# Minibinder design against ribosomal protein bL9

An exposed helix offers a binder little to grip. The long helix of bL9, a large ribosomal subunit protein taken here from Campylobacterota, is rich in glutamate, lysine and alanine. A partner must bury enough nonpolar surface to hold on while accommodating charged groups that are already comfortable in water.

Target sequence: MKVLLIKDVKNVGKAGEIKEVKDGYGQNFLVAKGYAKIATPKVVEEWKAEQERKAAEEAAEIERLTAEKAKIEAGTIRIEKPAAPIGIRGSVTNNDIAKAIKEQLGFEIDKHKVDLKKPIKSEGLHTVEIKLGHGINAAAKVDVVAVEG

Starting binder, 74 residues: SSSKEDLKILKKLAKKFKKIKKKYKKAPPVEIEAFEQLMKRFKKGNLSPFQKKKILLTMRHLLKKMEEKIKEKQ

Here is the predicted structure of the unmutated complex.
Amino acid sequence: MKVLLIKDVKNVGKAGEIKEVKDGYGQNFLVAKGYAKIATPKVVEEWKAEQERKAAEEAAEIERLTAEKAKIEAGTIRIEKPAAPIGIRGSVTNNDIAKAIKEQLGFEIDKHKVDLKKPIKSEGLHTVEIKLGHGINAAAKVDVVAVEG
Amino acid sequence: SSSKEDLKILKKLAKKFKKIKKKYKKAPPVEIEAFEQLMKRFKKGNLSPFQKKKILLTMRHLLKKMEEKIKEKQ
Repeated sequence: MKVLLIKDVKNVGKAGEIKEVKDGYGQNFLVAKGYAKIATPKVVEEWKAEQERKAAEEAAEIERLTAEKAKIEAGTIRIEKPAAPIGIRGSVTNNDIAKAIKEQLGFEIDKHKVDLKKPIKSEGLHTVEIKLGHGINAAAKVDVVAVEG
Repeated sequence: SSSKEDLKILKKLAKKFKKIKKKYKKAPPVEIEAFEQLMKRFKKGNLSPFQKKKILLTMRHLLKKMEEKIKEKQ
């Protein structure tokens, strides 16, 4: 029988391939377990249409993330912290940066996307990488300002 | 068999992309940068054949969107 693989199957093939297999193996394992579908013309056309739909959704998501990268990189993100005798009281965390992006740029990011290895404890300009997804990284310029409290 | 096919598709998409990109002499639209990001992901070489096919489909959709925008602007 001919089957359309919807998942990678070791020693059979990759997702999206049409393979000739023994009927028992095809029906009782590949199809029954959800690794494949019977490769009728209708099933193949429906699979292709679904892949096209998913690709369009991914294209839209990548466009959105690329626009967010452009907004992040277009300017400087200002974060205020209370002044100390030297520098600032406390530190700037990834959560502070995510909140500042929401407030100043108007979109939300998960704080875990902010690649900040150590909280920022000093005033001035810092560069912080934000891993937005799909291999899209933004170099955020963060200006930490000590303010009088 | 699929690796050589995928590379041929990429070359066709890249040629079409170059022609479309020439029509934007000022700041490039988001779709151009998005297409270039996908080309970088494809060339990294840590993708399965299925992932490569998905990237090629996504790149094709971006090209279609860019072509539609050019027609709308005349």

All structures and outcomes described here were computed, and none has been tested by experiment. Each variant was built on the best design so far, called the current lead, and compared with it. Mutations were always in the binder. The starting design had no reliably predicted placement on the target.

## The binder's helices

Ala34Gln, in the binder's second helix, was computed to be unfavorable and was dropped. It exchanged a methyl group for a longer, polar side chain. Neither design docked convincingly, so there were no dependable contacts to explain the difference.

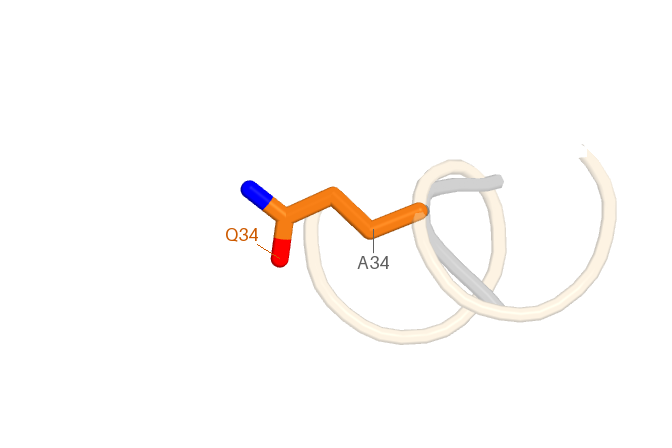
Ala34Gln, with the old binder overlaid on the new pose and no target residue near enough to draw; close-ups show the old side chain in gray, the new in orange and target residues in blue. Each close-up shows one of several predicted models, with close polar atoms joined by dashes; only those that persist from model to model count as bonds in the text.

Leu62Arg, in the third helix, gave a predicted loss. It added positive charge to an already lysine-rich binder, but the placement stayed uncertain and the cause could not be traced. The leucine was retained.

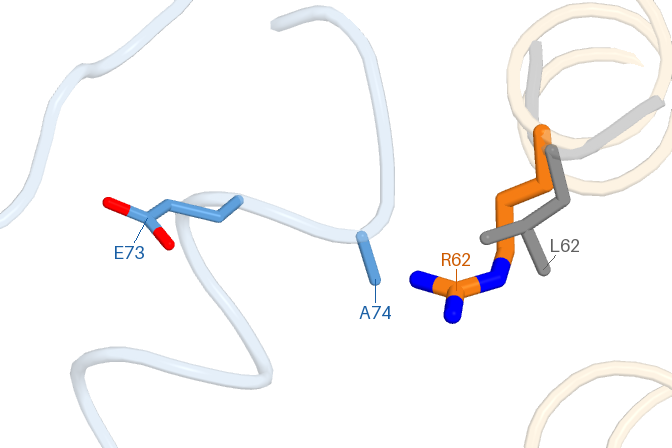
Leu62Arg, with the old binder overlaid on the new pose, near target Glu73 and Ala74.

With Ser2Met, Lys23Gln and Lys53Tyr together, predicted affinity fell. These mutations lay in the N-terminal loop, first helix and third helix, respectively. No trustworthy pose emerged and none of the three could be blamed individually, so the starting design remained the current lead.

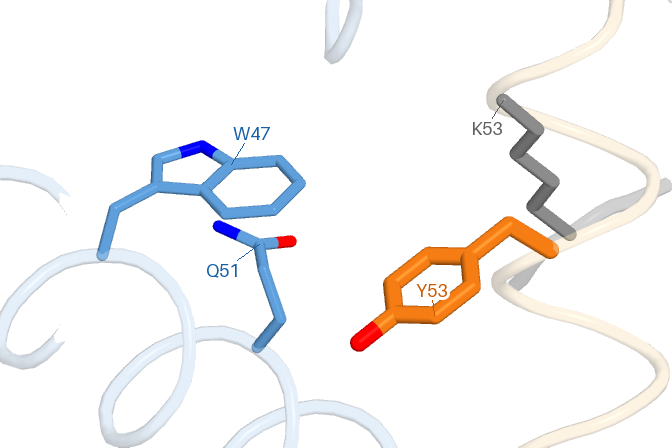
Lys53Tyr with target Trp47 and Gln51.

Leu62Tyr was a predicted loss and was set aside. Like arginine at this position, the aromatic ring left the binder without a settled placement, and no contact could be offered as a reason.

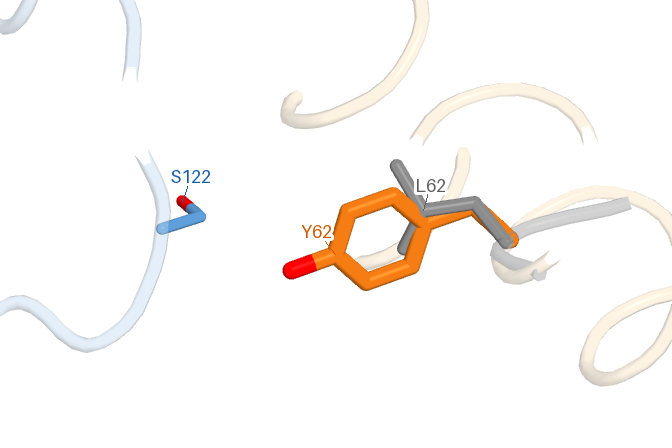
Leu62Tyr, with the old binder overlaid on the new pose, near target Ser122.

Thr58Met, in the third helix, was computed to be favorable and became the current lead. The binder now had a credible pose, with Met58 lying against target Ala55, Glu58, Ala59 and Ile62. Alanines leave low, nonpolar patches on a helix, and a long, flexible methionine could plausibly fill this one better than a short, polar threonine. Methionine also adopts a helical backbone more readily.

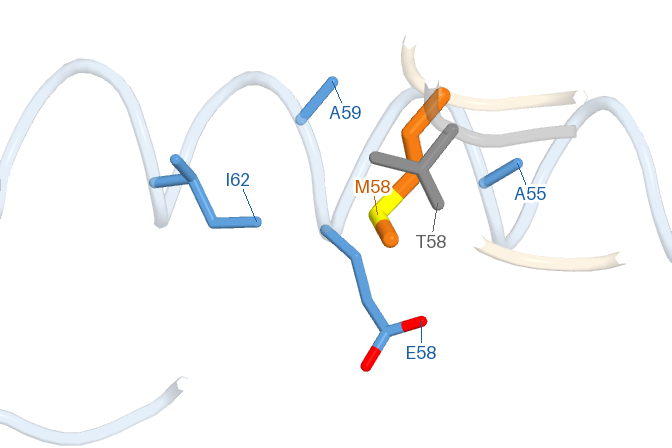
Thr58Met with target Ala55, Glu58, Ala59 and Ile62.

## Along the target's long helix

The combination of Ala34Thr, Phe50Ile and Leu57Trp lowered predicted affinity and was discarded. In the current lead, binder Ala34 rested on target Glu63, Phe50 grazed target Ala15, and Leu57 lay against target Gln51 and Ala55. The variant no longer had a reliable pose. Added bulk at binder position 34 or 57 may have disturbed the fit, but the effects could not be separated.

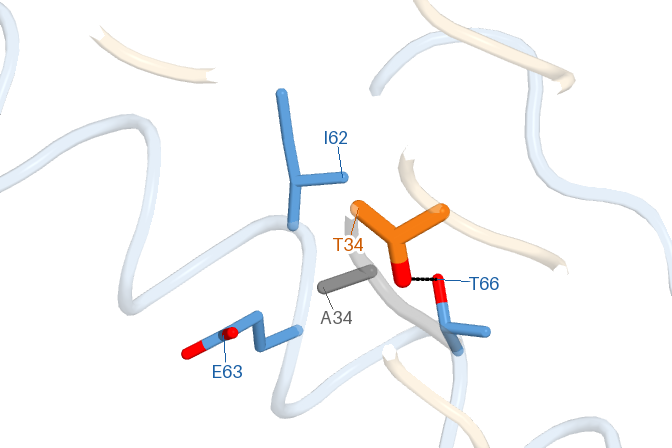
Ala34Thr with target Ile62, Glu63 and Thr66.

Gln37Leu, in the second helix, brought a predicted gain and was carried forward. The glutamine had only brushed target Thr66, Lys69 and Ile136, whereas the leucine packed against Ile136, a strand residue beside the long helix. Pairing two aliphatic side chains probably suited this spot better than presenting an amide.

The interface also shifted. Binder Glu31, Phe50 and Leu57 picked up contacts with target Glu63, Gln51 and Glu52, respectively. Binder Ala34 and Leu62 eased away from target Glu63, as did Leu38 from target Ile62, so the gain need not have been purely local.

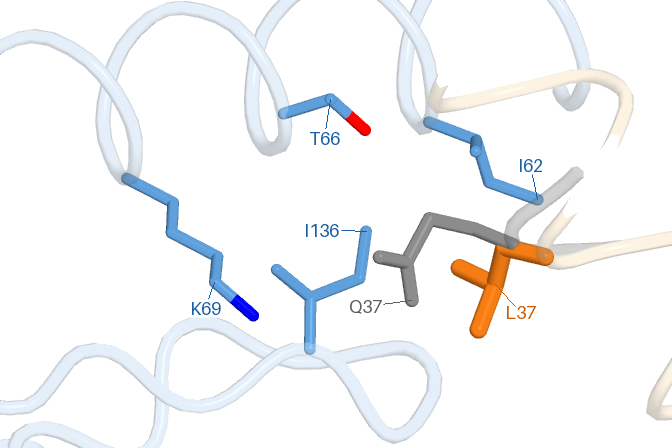
Gln37Leu with target Ile62, Thr66, Lys69 and Ile136.

Predicted affinity rose with Lys54Arg, in the third helix, and this variant became the current lead. The lysine had already formed a salt bridge with target Glu58. Arginine preserved it, added a hydrogen bond to target Gln51 and leaned on target Ala55, while binder Leu62 regained contact with target Glu63. The likely advantage was the broad guanidinium group, which can serve polar partners on different turns of a helix at once.

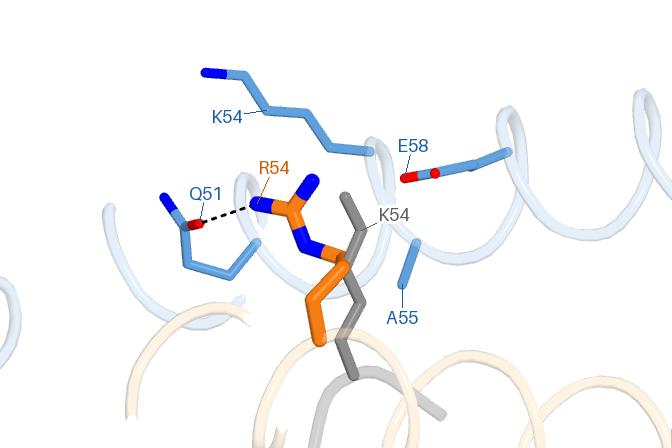
Lys54Arg with target Gln51, Lys54, Ala55 and Glu58.

His61Ile, farther along the third helix, left predicted affinity essentially unchanged and was not adopted. The histidine rested on target Ala56, and the isoleucine covered both Ala55 and Ala56. A nonpolar side chain was a reasonable match for these methyl groups, but the extra contact brought no clear benefit.

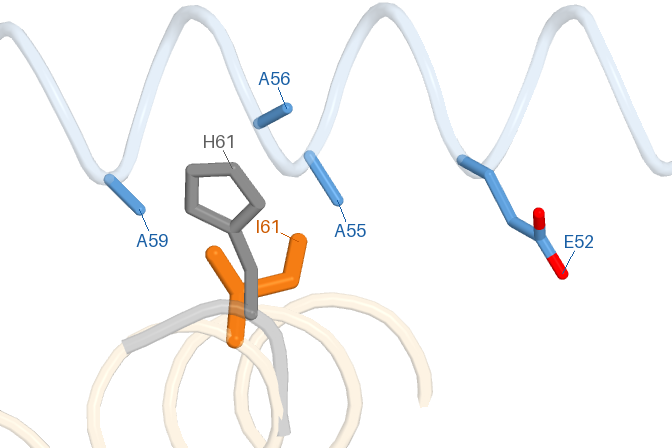
His61Ile with target Glu52, Ala55, Ala56 and Ala59.

## Around target Ile62 and the His134 loop

Arg41Met, Phe50Ser and Arg54His together produced a large predicted loss and were rejected. Binder Arg41, in the second helix, had lain against target His134 and donated a hydrogen bond to its backbone, while methionine hardly reached that residue. Phe50 had contacted target Ala15, whereas serine only skimmed target Asp8. His54 still touched target Ala55 and Glu58 and hydrogen-bonded to the latter, but the salt bridge and the bond to target Gln51 were gone. With several interactions weakened at once, no single mutation could be held responsible.

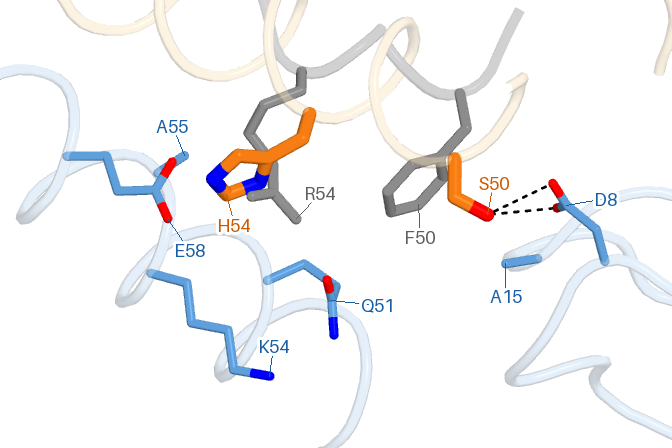
Arg54His and Phe50Ser with target Asp8, Ala15, Gln51, Lys54, Ala55 and Glu58.

Leu38Ile, in the second helix, was computed to be neutral, and the current lead stood. Isoleucine sat more closely against target Ile62 than leucine had. The two isomers offer similar nonpolar surface, which may be why the closer contact mattered so little.

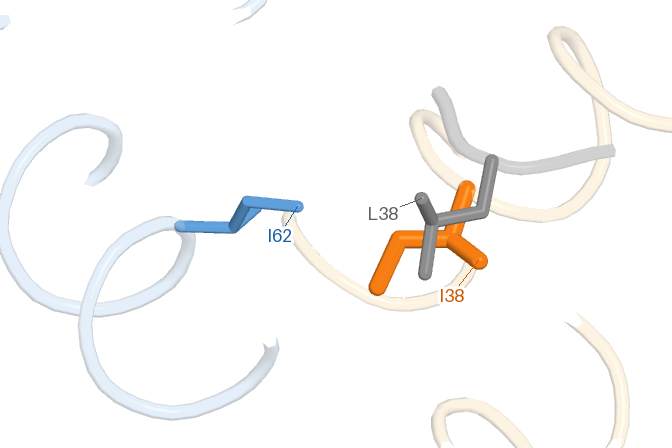
Leu38Ile with target Ile62.

Arg41Trp made no appreciable difference to predicted affinity and was not kept. The hydrogen bond to the backbone of target His134 disappeared, but the indole lay against both His134 and target Ile62. Elsewhere, binder Arg54 and His61 gained packing with target Glu58 and Ala59, respectively, and binder Leu62 left target Glu63. Added packing may have offset the missing bond, which was evidently dispensable in this setting.

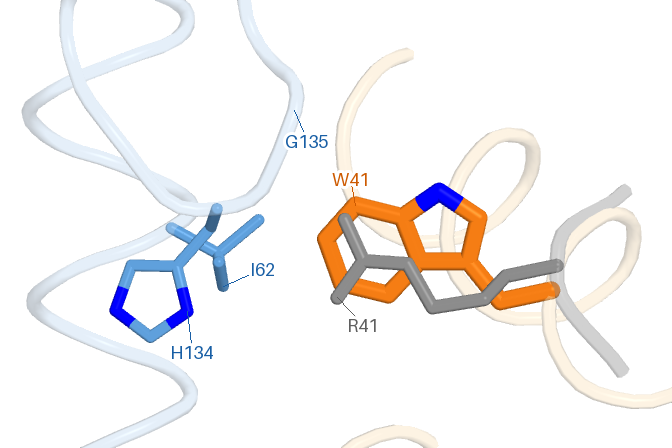
Arg41Trp with target Ile62, His134 and Gly135.

## The helix face from target Ala55 to Thr66

Predicted affinity held about level with Leu62Gly, so the current lead was unchanged. Binder Leu62 had contacted target Ala59 and Glu63. Glycine scarcely touched Glu63, and binder Lys65 also lost its packing there. Since the whole side chain could go at no clear cost, this leucine appeared to contribute little. The earlier losses with arginine and tyrosine arose before the binder had a dependable pose and were not directly comparable.

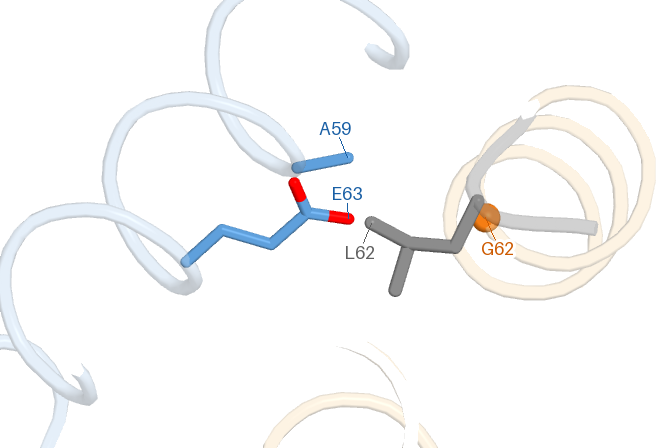
Leu62Gly with target Ala59 and Glu63.

Met58Val was computed to be strongly unfavorable, and the methionine stayed. Valine contacted the same target residues, Ala55, Glu58 and Ala59, so contact partners alone did not explain the loss. There were signs of a shift: binder Arg60 formed a salt bridge with target Glu52, binder His61 reached target Glu52 and Ala55, and binder Leu62 left target Glu63. Valine, like the original threonine, is short and beta-branched, suggesting that this position needed methionine's reach, its helix preference or both.

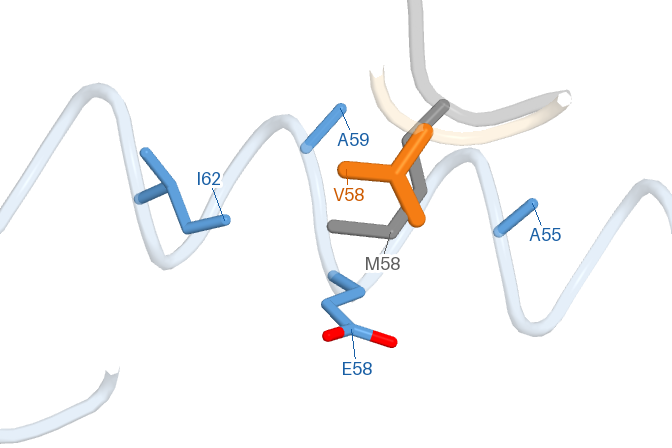
Met58Val with target Ala55, Glu58, Ala59 and Ile62.

With Ala34Lys, predicted affinity fell sharply, and the variant was discarded. Binder Ala34 had sat just within reach of target Ile62, Glu63 and Thr66. Lysine might have seemed a partner for the glutamate, yet the binder lost its reliable placement. A likely reading is that the helices approached too closely here to admit a long side chain. The earlier variants with glutamine or threonine were consistent with this, though neither was a clean test.

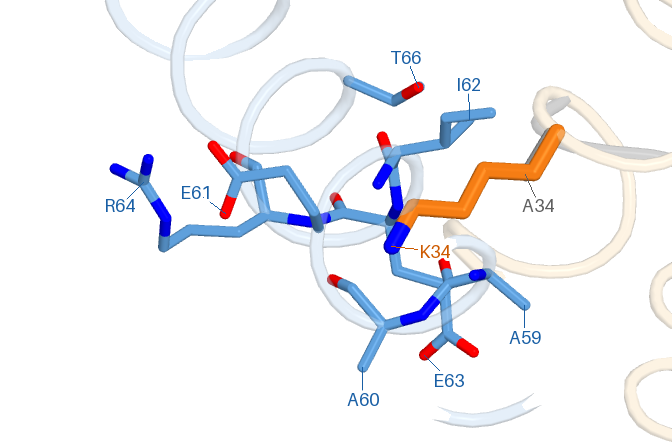
Ala34Lys, overlaid on the earlier design's pose, with the target stretch from Ala59 to Arg64 and Thr66.

The neighboring mutation Glu33Ile was a predicted loss and was not retained. Both side chains rested on target Thr66, and the only contact lost was between binder Leu62 and target Glu63. That had also happened in neutral variants, so the contacts left this result unexplained.

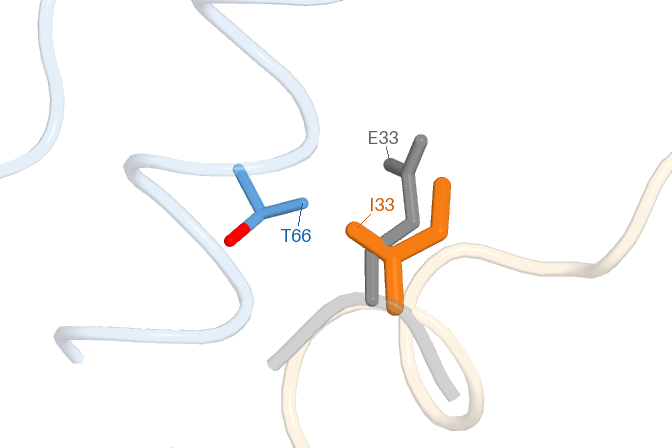
Glu33Ile with target Thr66.

Glu31Arg, Lys53Tyr and His61Ile were together computed to be favorable, and all three were carried forward. Binder Glu31, in the second helix, had placed a negative charge near target Glu63. Arginine packed against that glutamate and formed a salt bridge, although binder Leu62 and Lys65 lost their contacts with it, including the lysine's own salt bridge. Binder Lys53 had had no consistent partner, whereas Tyr53 lay against target Trp47 and Gln51. Ile61 again spanned target Ala55 and Ala56.

His61Ile had been neutral alone, which pointed toward the relief of charge repulsion, the new aromatic packing or a joint effect, without distinguishing among them. Lys53Tyr had also appeared in an unfavorable combination earlier, a reminder that a group's outcome is not a verdict on each member.

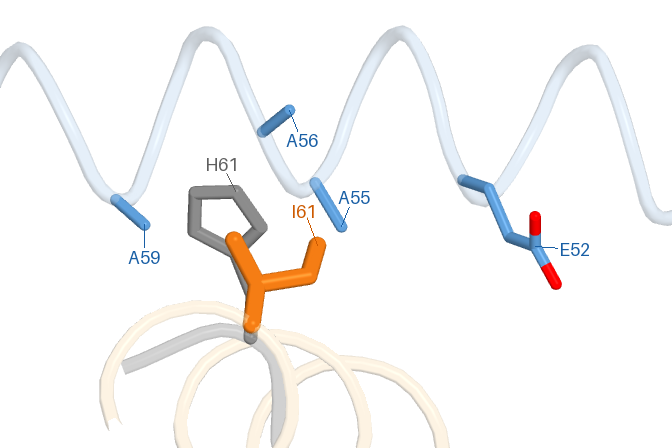
His61Ile with target Glu52, Ala55, Ala56 and Ala59.

## The resulting complex

That variant was the best design overall, with a confidently modelled interface and a large predicted gain over the start. It carried Glu31Arg, Gln37Leu, Lys53Tyr, Lys54Arg, Thr58Met and His61Ile.

Final binder sequence: SSSKEDLKILKKLAKKFKKIKKKYKKAPPVRIEAFELLMKRFKKGNLSPFQKYRILLMMRILLKKMEEKIKEKQ

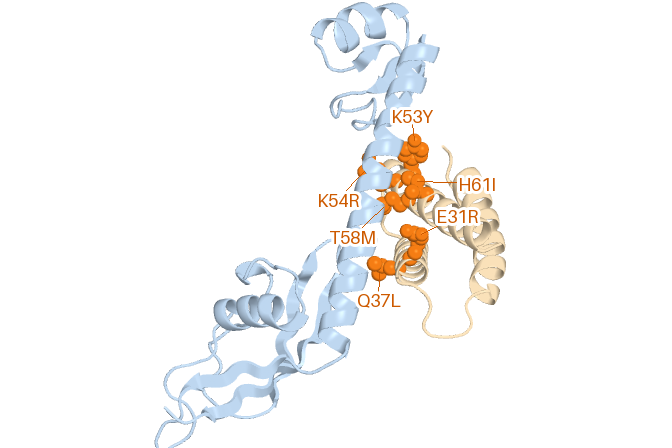
The final complex, with the target in pale blue, the binder in pale orange and side chains that differ from the start as orange spheres.

## What the target wants from a binder

The predictions favored nonpolar cover along the target helix from Trp47 to Ala67, with positive charges placed opposite its glutamates. The best-supported choices were a long, flexible methionine at binder position 58 over target Ala55, Ala59 and Ile62, a leucine at 37 against target Ile136, and an arginine at 54 linking target Gln51 and Glu58.

Other positions completed the modelled interface, though their individual contributions were not established. Binder Phe50 and Tyr53 presented aromatic rings to target Trp47 and Gln51, and Leu57 covered target Gln51, Glu52 and Ala55. At the other end, binder Val30 met target Glu63, Thr66 and Ala67, while Arg31 paired with target Glu63. There was latitude at binder position 41, where arginine or tryptophan could meet target His134, and in the substitutions tested on the docked binder at 38, 61 and 62.

The predictions argued against a short, branched residue at binder position 58, enlarging Ala34, replacing Glu33 with isoleucine, and giving up Arg41, Phe50 and Arg54 together. Extra contacts alone did not assure a predicted gain. The favored side chains appeared to match both the chemistry of the target surface and the room available above it.